Client: The target is bacterial 2,3-bisphosphoglycerate-dependent phosphoglycerate mutase.

Target sequence: MDEALWQKIRQAAEESIKDPGKHKKELPKAEPASGQNFVVVFRHGESEDNVNRIFSGWRDSPLTARGRDQARVLAPKLKALKIDLAVTSDLVRSKETARLALEQVPGVRFEEDWRIKERNYGDLMGKSKEDAMRMDPEKAVLWRRGYDVPPPNGESIQMVEERVWPFLDELVARIKRERINVALSLHGNSMRAVRRYFEKMDIVEELTHENPLGTDYALYVID

Starting binder: MKSSSEELDLFLDFLSDFKDYLKENNVDIDNLDDVKDAYKDFRKEYGGDYSPLDYKKLLKFYLFFGRDDDVSDEISKYLSLILRVIFLR

Predicted structure:
Amino acid sequence: MDEALWQKIRQAAEESIKDPGKHKKELPKAEPASGQNFVVVFRHGESEDNVNRIFSGWRDSPLTARGRDQARVLAPKLKALKIDLAVTSDLVRSKETARLALEQVPGVRFEEDWRIKERNYGDLMGKSKEDAMRMDPEKAVLWRRGYDVPPPNGESIQMVEERVWPFLDELVARIKRERINVALSLHGNSMRAVRRYFEKMDIVEELTHENPLGTDYALYVID
Amino acid sequence: MKSSSEELDLFLDFLSDFKDYLKENNVDIDNLDDVKDAYKDFRKEYGGDYSPLDYKKLLKFYLFFGRDDDVSDEISKYLSLILRVIFLR
């Protein structure tokens, strides 16, 4: 990984430590004008792997009771949005979060797309974060926090973008053609890729921002 | 000479003991001055081998374990408290 990029990542971490309130900001919410369509995005609620500090990736870890409660916090926030379609990954935590978060929105259709799955963590899947750090402390940091360094048999953040962004291009075209509003039920790293696409983040911001588990949403207007 | 794995385990033990100390003494972890005072008292009583004065190593642990504070991740939570109390005040 580029040393200049790494130094910026370290600096962002130090700023976060000094002022933790700064990264508790609400996610960005554009205000659609009459007749504008939008995309709403949110991260799934807490899963069992989150509680156990496990690299989930493509493991089908279910929501905890708290994870379901988080999605229900999101539901009243979404109820006034006229959402026509929800797209989830095929992982249960994504699907159940969307079902709960949208239960107060009438008439939502549901579709799945593999391209918005979580980052595949390869050989790290099922390992605790502590065990991964014990394996190789230097490589573990690069695997988890780098942009273009995949874990063995897994995906880098760059590779997640390479599958997510074509899906978003297709989705934006579909929204314009069908005049629909869409919700995306995402994972931690797939949400980073989606947010970078819409917000035009640089790589440092993509790697360092935080997304709450299942309690808030971002909204982007589609023109 | 301690390996990186042994040093991680010693740090995790230290962190767990500090967490328990804060809870046993009903320290308000949102009040950084109270945490700083508690840390000073905790350090006087801590009998383990670990010393968390290596900023580069603690920052590396922080970069790895994360800033994802919406997860029930006590390592990240208490590691950030230590970094603030020791190095950023």

Consultant: Every structure and effect here comes from computational prediction, with nothing measured.

Client: The first candidate has serine in place of the binder's Asp68, which forms a salt bridge with target Arg43, and methionine in place of Leu88, which rests on target Ile17 and Lys18. Is binding up, down or flat?

Consultant: Flat, by prediction. Neither new residue keeps a steady contact, so the old interactions seem dispensable. The starting design remains the incumbent.

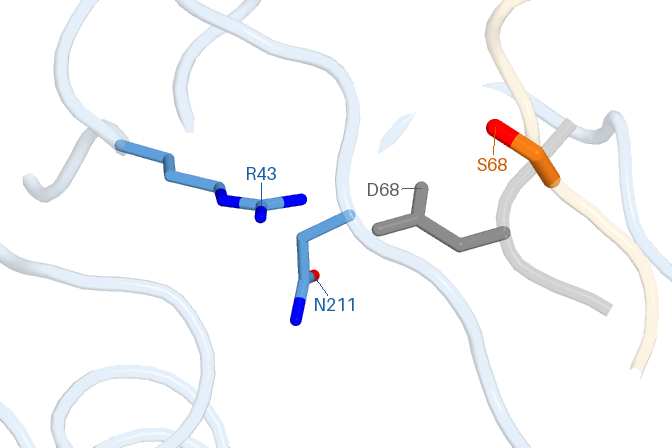
Serine in place of Asp68 near target Arg43 and Asn211, with the old side chain gray, the new one orange and target residues blue. Each close-up shows one of several predicted models, with close polar atoms joined by dashes; the text goes by what most predictions agree on, which may be fewer bonds.

Client: Evaluate asparagine in place of Leu59, which lies against target Glu14.

Consultant: There is no discernible effect on predicted affinity. Asn59 loses that contact, which apparently contributes little.

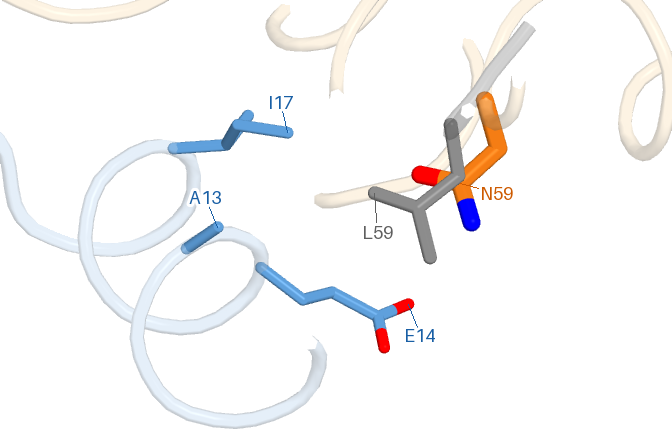
Asparagine in place of Leu59, with target Ala13, Glu14 and Ile17.

Client: Is binding worse or better with threonine in place of Ser4, which touches target Pro137, and glutamate in place of Asp68, the partner of target Arg43?

Consultant: Neither, in the model. Thr4 still touches Pro137, while the longer Glu68 pairs with target Arg144, perhaps trading one salt bridge for an equivalent one.

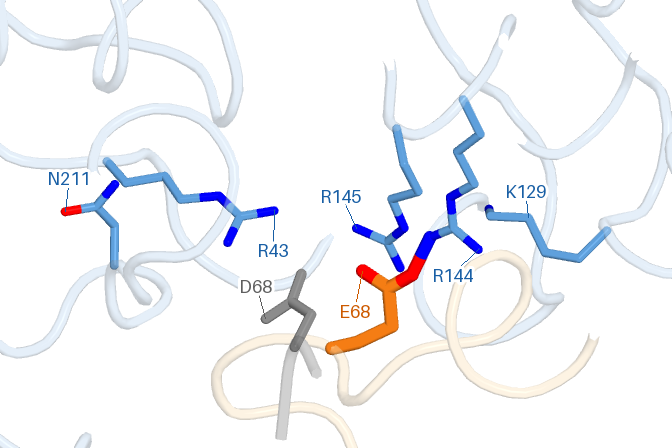
Glutamate in place of Asp68, with target Arg43, Arg144 and Arg145.

Client: With tyrosine in place of Leu88, against target Ile17 and Lys18, does the binder hold on as well?

Consultant: Just as well, it is predicted. The ring meets the same residues, so its extra bulk seems to add little.

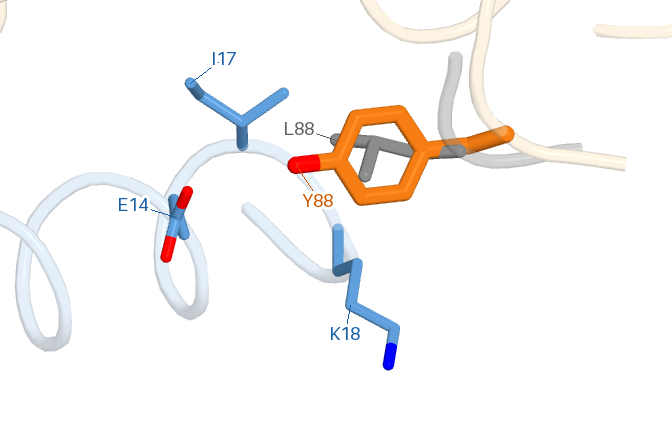
Tyrosine in place of Leu88, with target Glu14, Ile17 and Lys18.

Client: Would methionine in place of Phe61, which contacts target Met133, tighten or loosen the grip?

Consultant: Likely neither, as modelled. Met61 has no stable target contact, but the binder's Phe65 now reaches Met133 and may compensate.

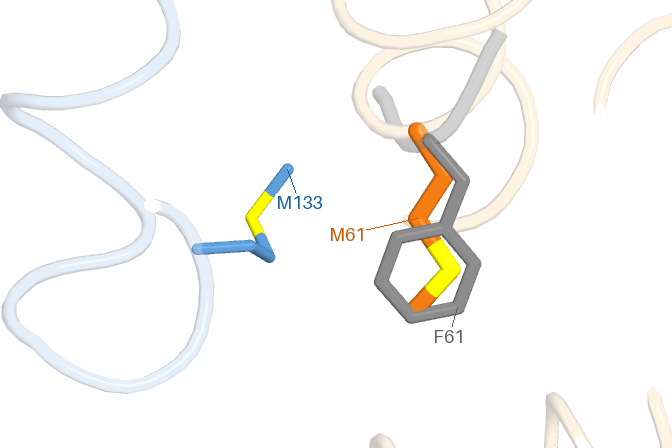
Methionine in place of Phe61, with target Met133.

Client: Does glutamine in place of Asp68, removing the charge that pairs with target Arg43, leave less affinity than the incumbent has?

Consultant: No, predicted affinity is about the same. Gln68 only grazes target Arg145, again suggesting the salt bridge is optional.

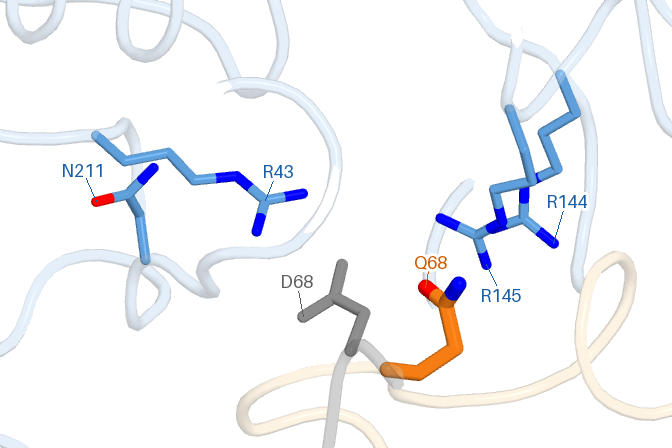
Glutamine in place of Asp68, with target Arg43, Arg144 and Arg145.

Client: Asp73, in the binder's loop, pairs with target Arg53. Up, down or flat with serine in its place?

Consultant: The prediction is flat. Ser73 hardly reaches Arg53. Water competes for charged groups, which may explain why this pair is worth so little.

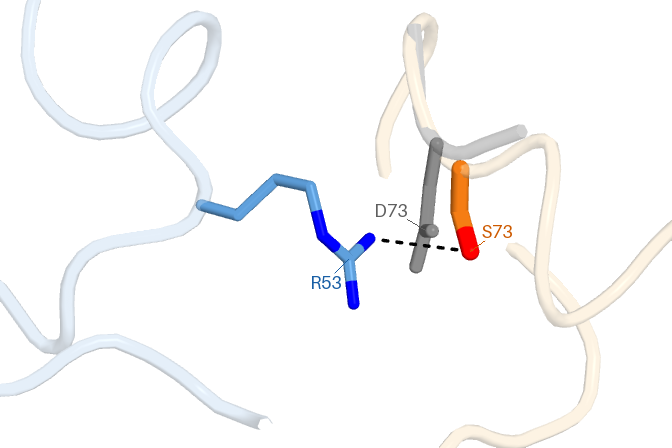
Serine in place of Asp73, with target Arg53.

Client: How does asparagine in place of Asp68, the acid facing target Arg43, affect affinity?

Consultant: Not discernibly, in the computation. Asn68 merely brushes target Arg144 and Arg145. Charged or neutral, every residue tried here does about equally well, and the incumbent is still the starting design.

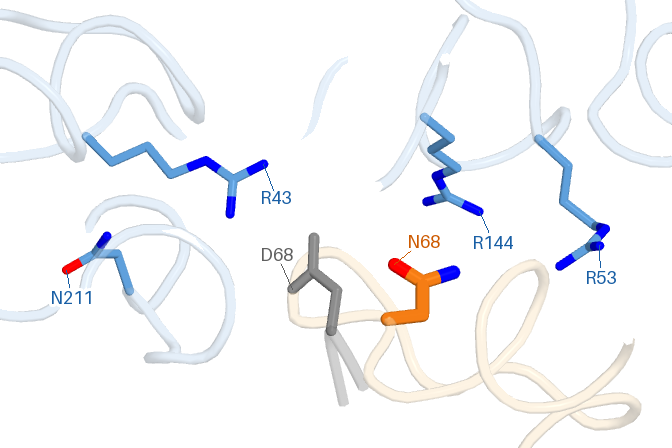
Asparagine in place of Asp68, with target Arg43, Arg53 and Arg144.

Client: Next come phenylalanine in place of Arg67 and asparagine in place of Asp73. Arg67 touches target Thr208 and Glu210 and sits near the like-charged Arg145, while Asp73 pairs with target Arg53. Worse or better?

Consultant: Better, by prediction, and this becomes the incumbent. Phe67 nestles against target Ala12, Ala13, Arg145 and Thr208, and makes a backbone hydrogen bond to Arg192. Asn73 has no lasting contact. Exchanging charge repulsion for nonpolar packing plausibly helps, though neither substitution is tested alone.

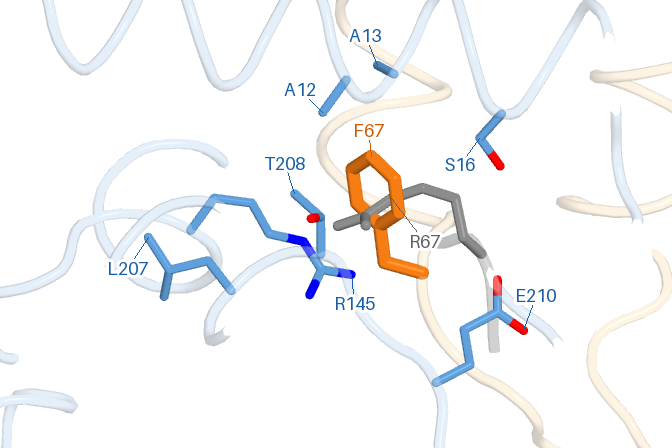
Phenylalanine in place of Arg67, with target Ala12, Ala13, Arg145 and Thr208.

Client: In that incumbent, Ser72 hydrogen-bonds to the backbone of target Asn50. Does the binder hold on as well with asparagine in its place?

Consultant: Yes, and it is predicted to hold better, so Asn72 is carried forward. It only skims target Arg66, which hardly explains the gain. Its neighbor Asn73 now hydrogen-bonds to target Arg53, so the loop may settle more favorably.

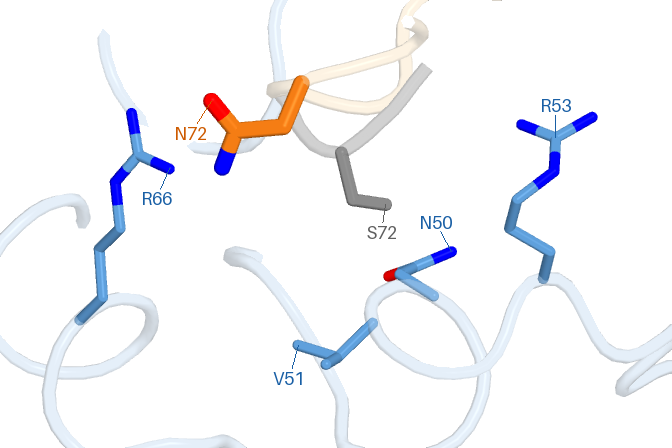
Asparagine in place of Ser72, with target Asn50, Arg53 and Arg66.

Client: Would phenylalanine in place of Tyr55, which hydrogen-bonds to target Glu14, tighten or loosen the grip?

Consultant: Loosen it, the model says. The ring still lies against Glu14 but lacks the hydroxyl, suggesting that the hydrogen bond matters. Loop contacts with target Arg43 and Arg53 also disappear. Tyr55 stays.

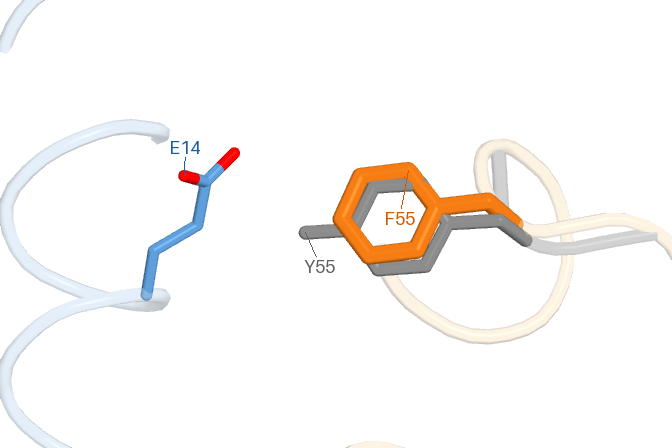
Phenylalanine in place of Tyr55, with target Glu14.

Client: Consider arginine in place of Asp9, histidine in place of Tyr55 and asparagine in place of Tyr62. On the target, Asp9 pairs with Arg134, Tyr55 bonds to Glu14, and Tyr62 covers Ala13 and Ile17 while hydrogen-bonding to Ser16. Does this candidate retain less affinity?

Consultant: Yes, far less is predicted, so the incumbent stands. Arg9 and His55 make no steady contact, and Asn62 scarcely reaches Ala13 and Ile17. Reversing a charge beside Arg134 and shrinking both tyrosines could each hurt, but their shares cannot be separated.

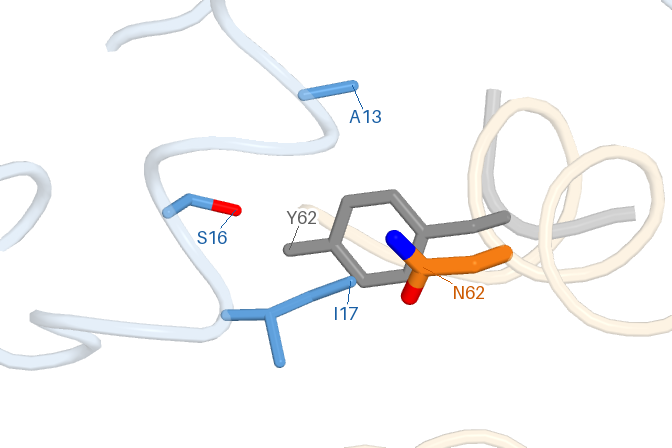
Asparagine in place of Tyr62, with target Ala13, Ser16 and Ile17.

Client: Leu59 now rests on target Arg10. Up, down or flat with tyrosine in its place?

Consultant: Sharply down, as computed. Tyr59 touches target Arg10, Ala13 and Glu14 and hydrogen-bonds to the Arg10 backbone, yet the binder's Leu63 loses Arg10 and its Ser80 loses target Ile17. Since the smaller asparagine is tolerated in the starting design, the ring may be too bulky, disturbing the fit nearby. Leu59 stays.

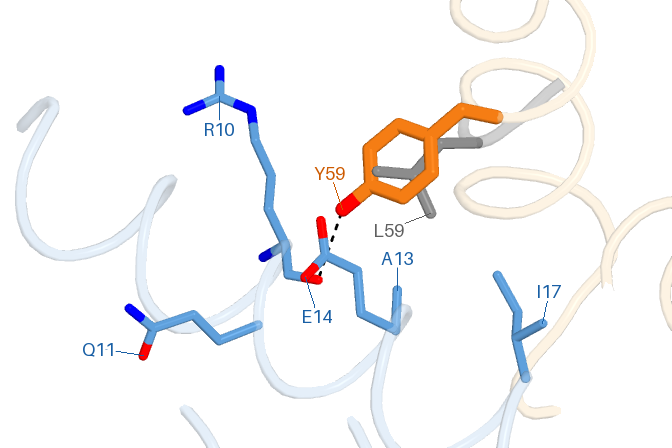
Tyrosine in place of Leu59, with target Arg10, Ala13 and Glu14.

Client: Evaluate tyrosine in place of Asp70, which in the incumbent forms salt bridges with target Arg43 and Lys129 and a hydrogen bond with Asn50.

Consultant: Predicted affinity decreases, so Asp70 stays. Tyr70 lies instead along the target loop from Glu210 to Leu213, and neighboring binder residues change partners. That packing apparently cannot replace the polar network.

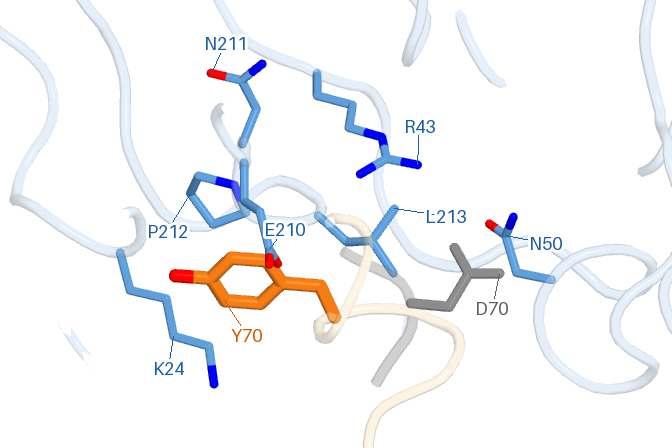
Tyrosine in place of Asp70, with target Arg43, Asn50 and Glu210 through Leu213.

Client: Take valine in place of Leu8, isoleucine in place of Leu63 and tyrosine in place of Phe65. On the target, Leu8 touches Met133 and Arg134, Leu63 touches Ile9 and Arg10 with a backbone hydrogen bond to Arg145, and Phe65 touches Lys129, Glu130 and Met133. Worse or better?

Consultant: Better in the prediction, and all are kept. Val8 preserves the old contacts, while Ile63 adds packing against Ala13 and Arg145. Tyr65 leaves Lys129 but stays on Met133 and hydrogen-bonds to Glu130. A snugger fit and the added hydroxyl could both help, though no substitution is isolated.

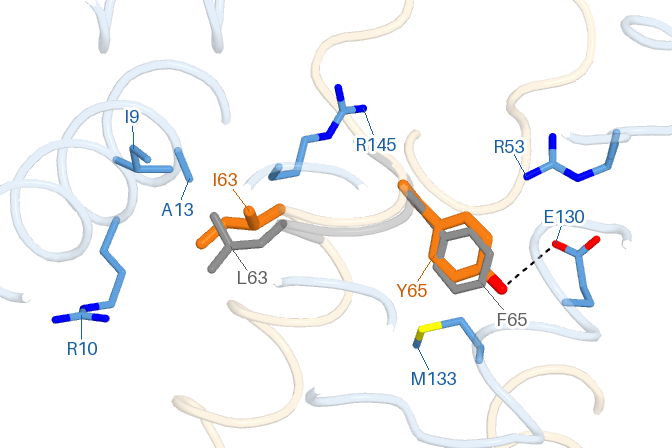
Isoleucine in place of Leu63 and tyrosine in place of Phe65, with target Ile9, Ala13, Glu130, Met133 and Arg145.

Client: Which design is best overall?

Consultant: That last candidate, which carries Val8, Ile63, Tyr65, Phe67, Asn72 and Asn73. It has a confidently modelled interface and is predicted to bind far better than the start.

Final sequence: MKSSSEEVDLFLDFLSDFKDYLKENNVDIDNLDDVKDAYKDFRKEYGGDYSPLDYKKLLKFYIFYGFDDDVNNEISKYLSLILRVIFLR

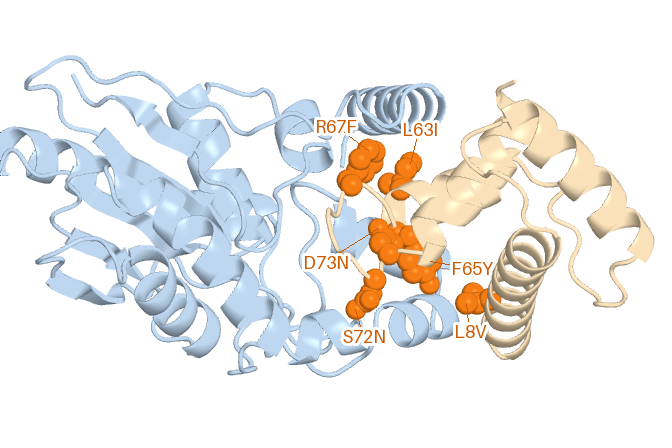
The final complex, with the target pale blue, the binder pale orange and side chains that differ from the start as orange spheres.

Client: What does this target want from a binder?

Consultant: The predictions favor an interface built on the binder's third helix and the loop after it. Tyrosines at 55 and 65 offer hydroxyls to target Glu14 and Glu130, and Tyr62 covers target Ala13 and Ile17. Nonpolar side chains suit 63 and 67, beside target Ala13 and Arg145. Phe64, never varied, sits among target Phe55, Met133, Val141 and Arg144. Of these positions, only 55 is tested alone.

The modelled results also favor keeping Asp9 opposite target Arg134, asparagine at 72, and aspartate at 70, although its contacts do not persist in the final model. Positions 61, 68, 73 and 88 tolerate the changes tried. Avoid a bulky ring at 59 or 70, losing the hydroxyl at 55, and probably a positive charge at 9 or 67, where target arginines lie close.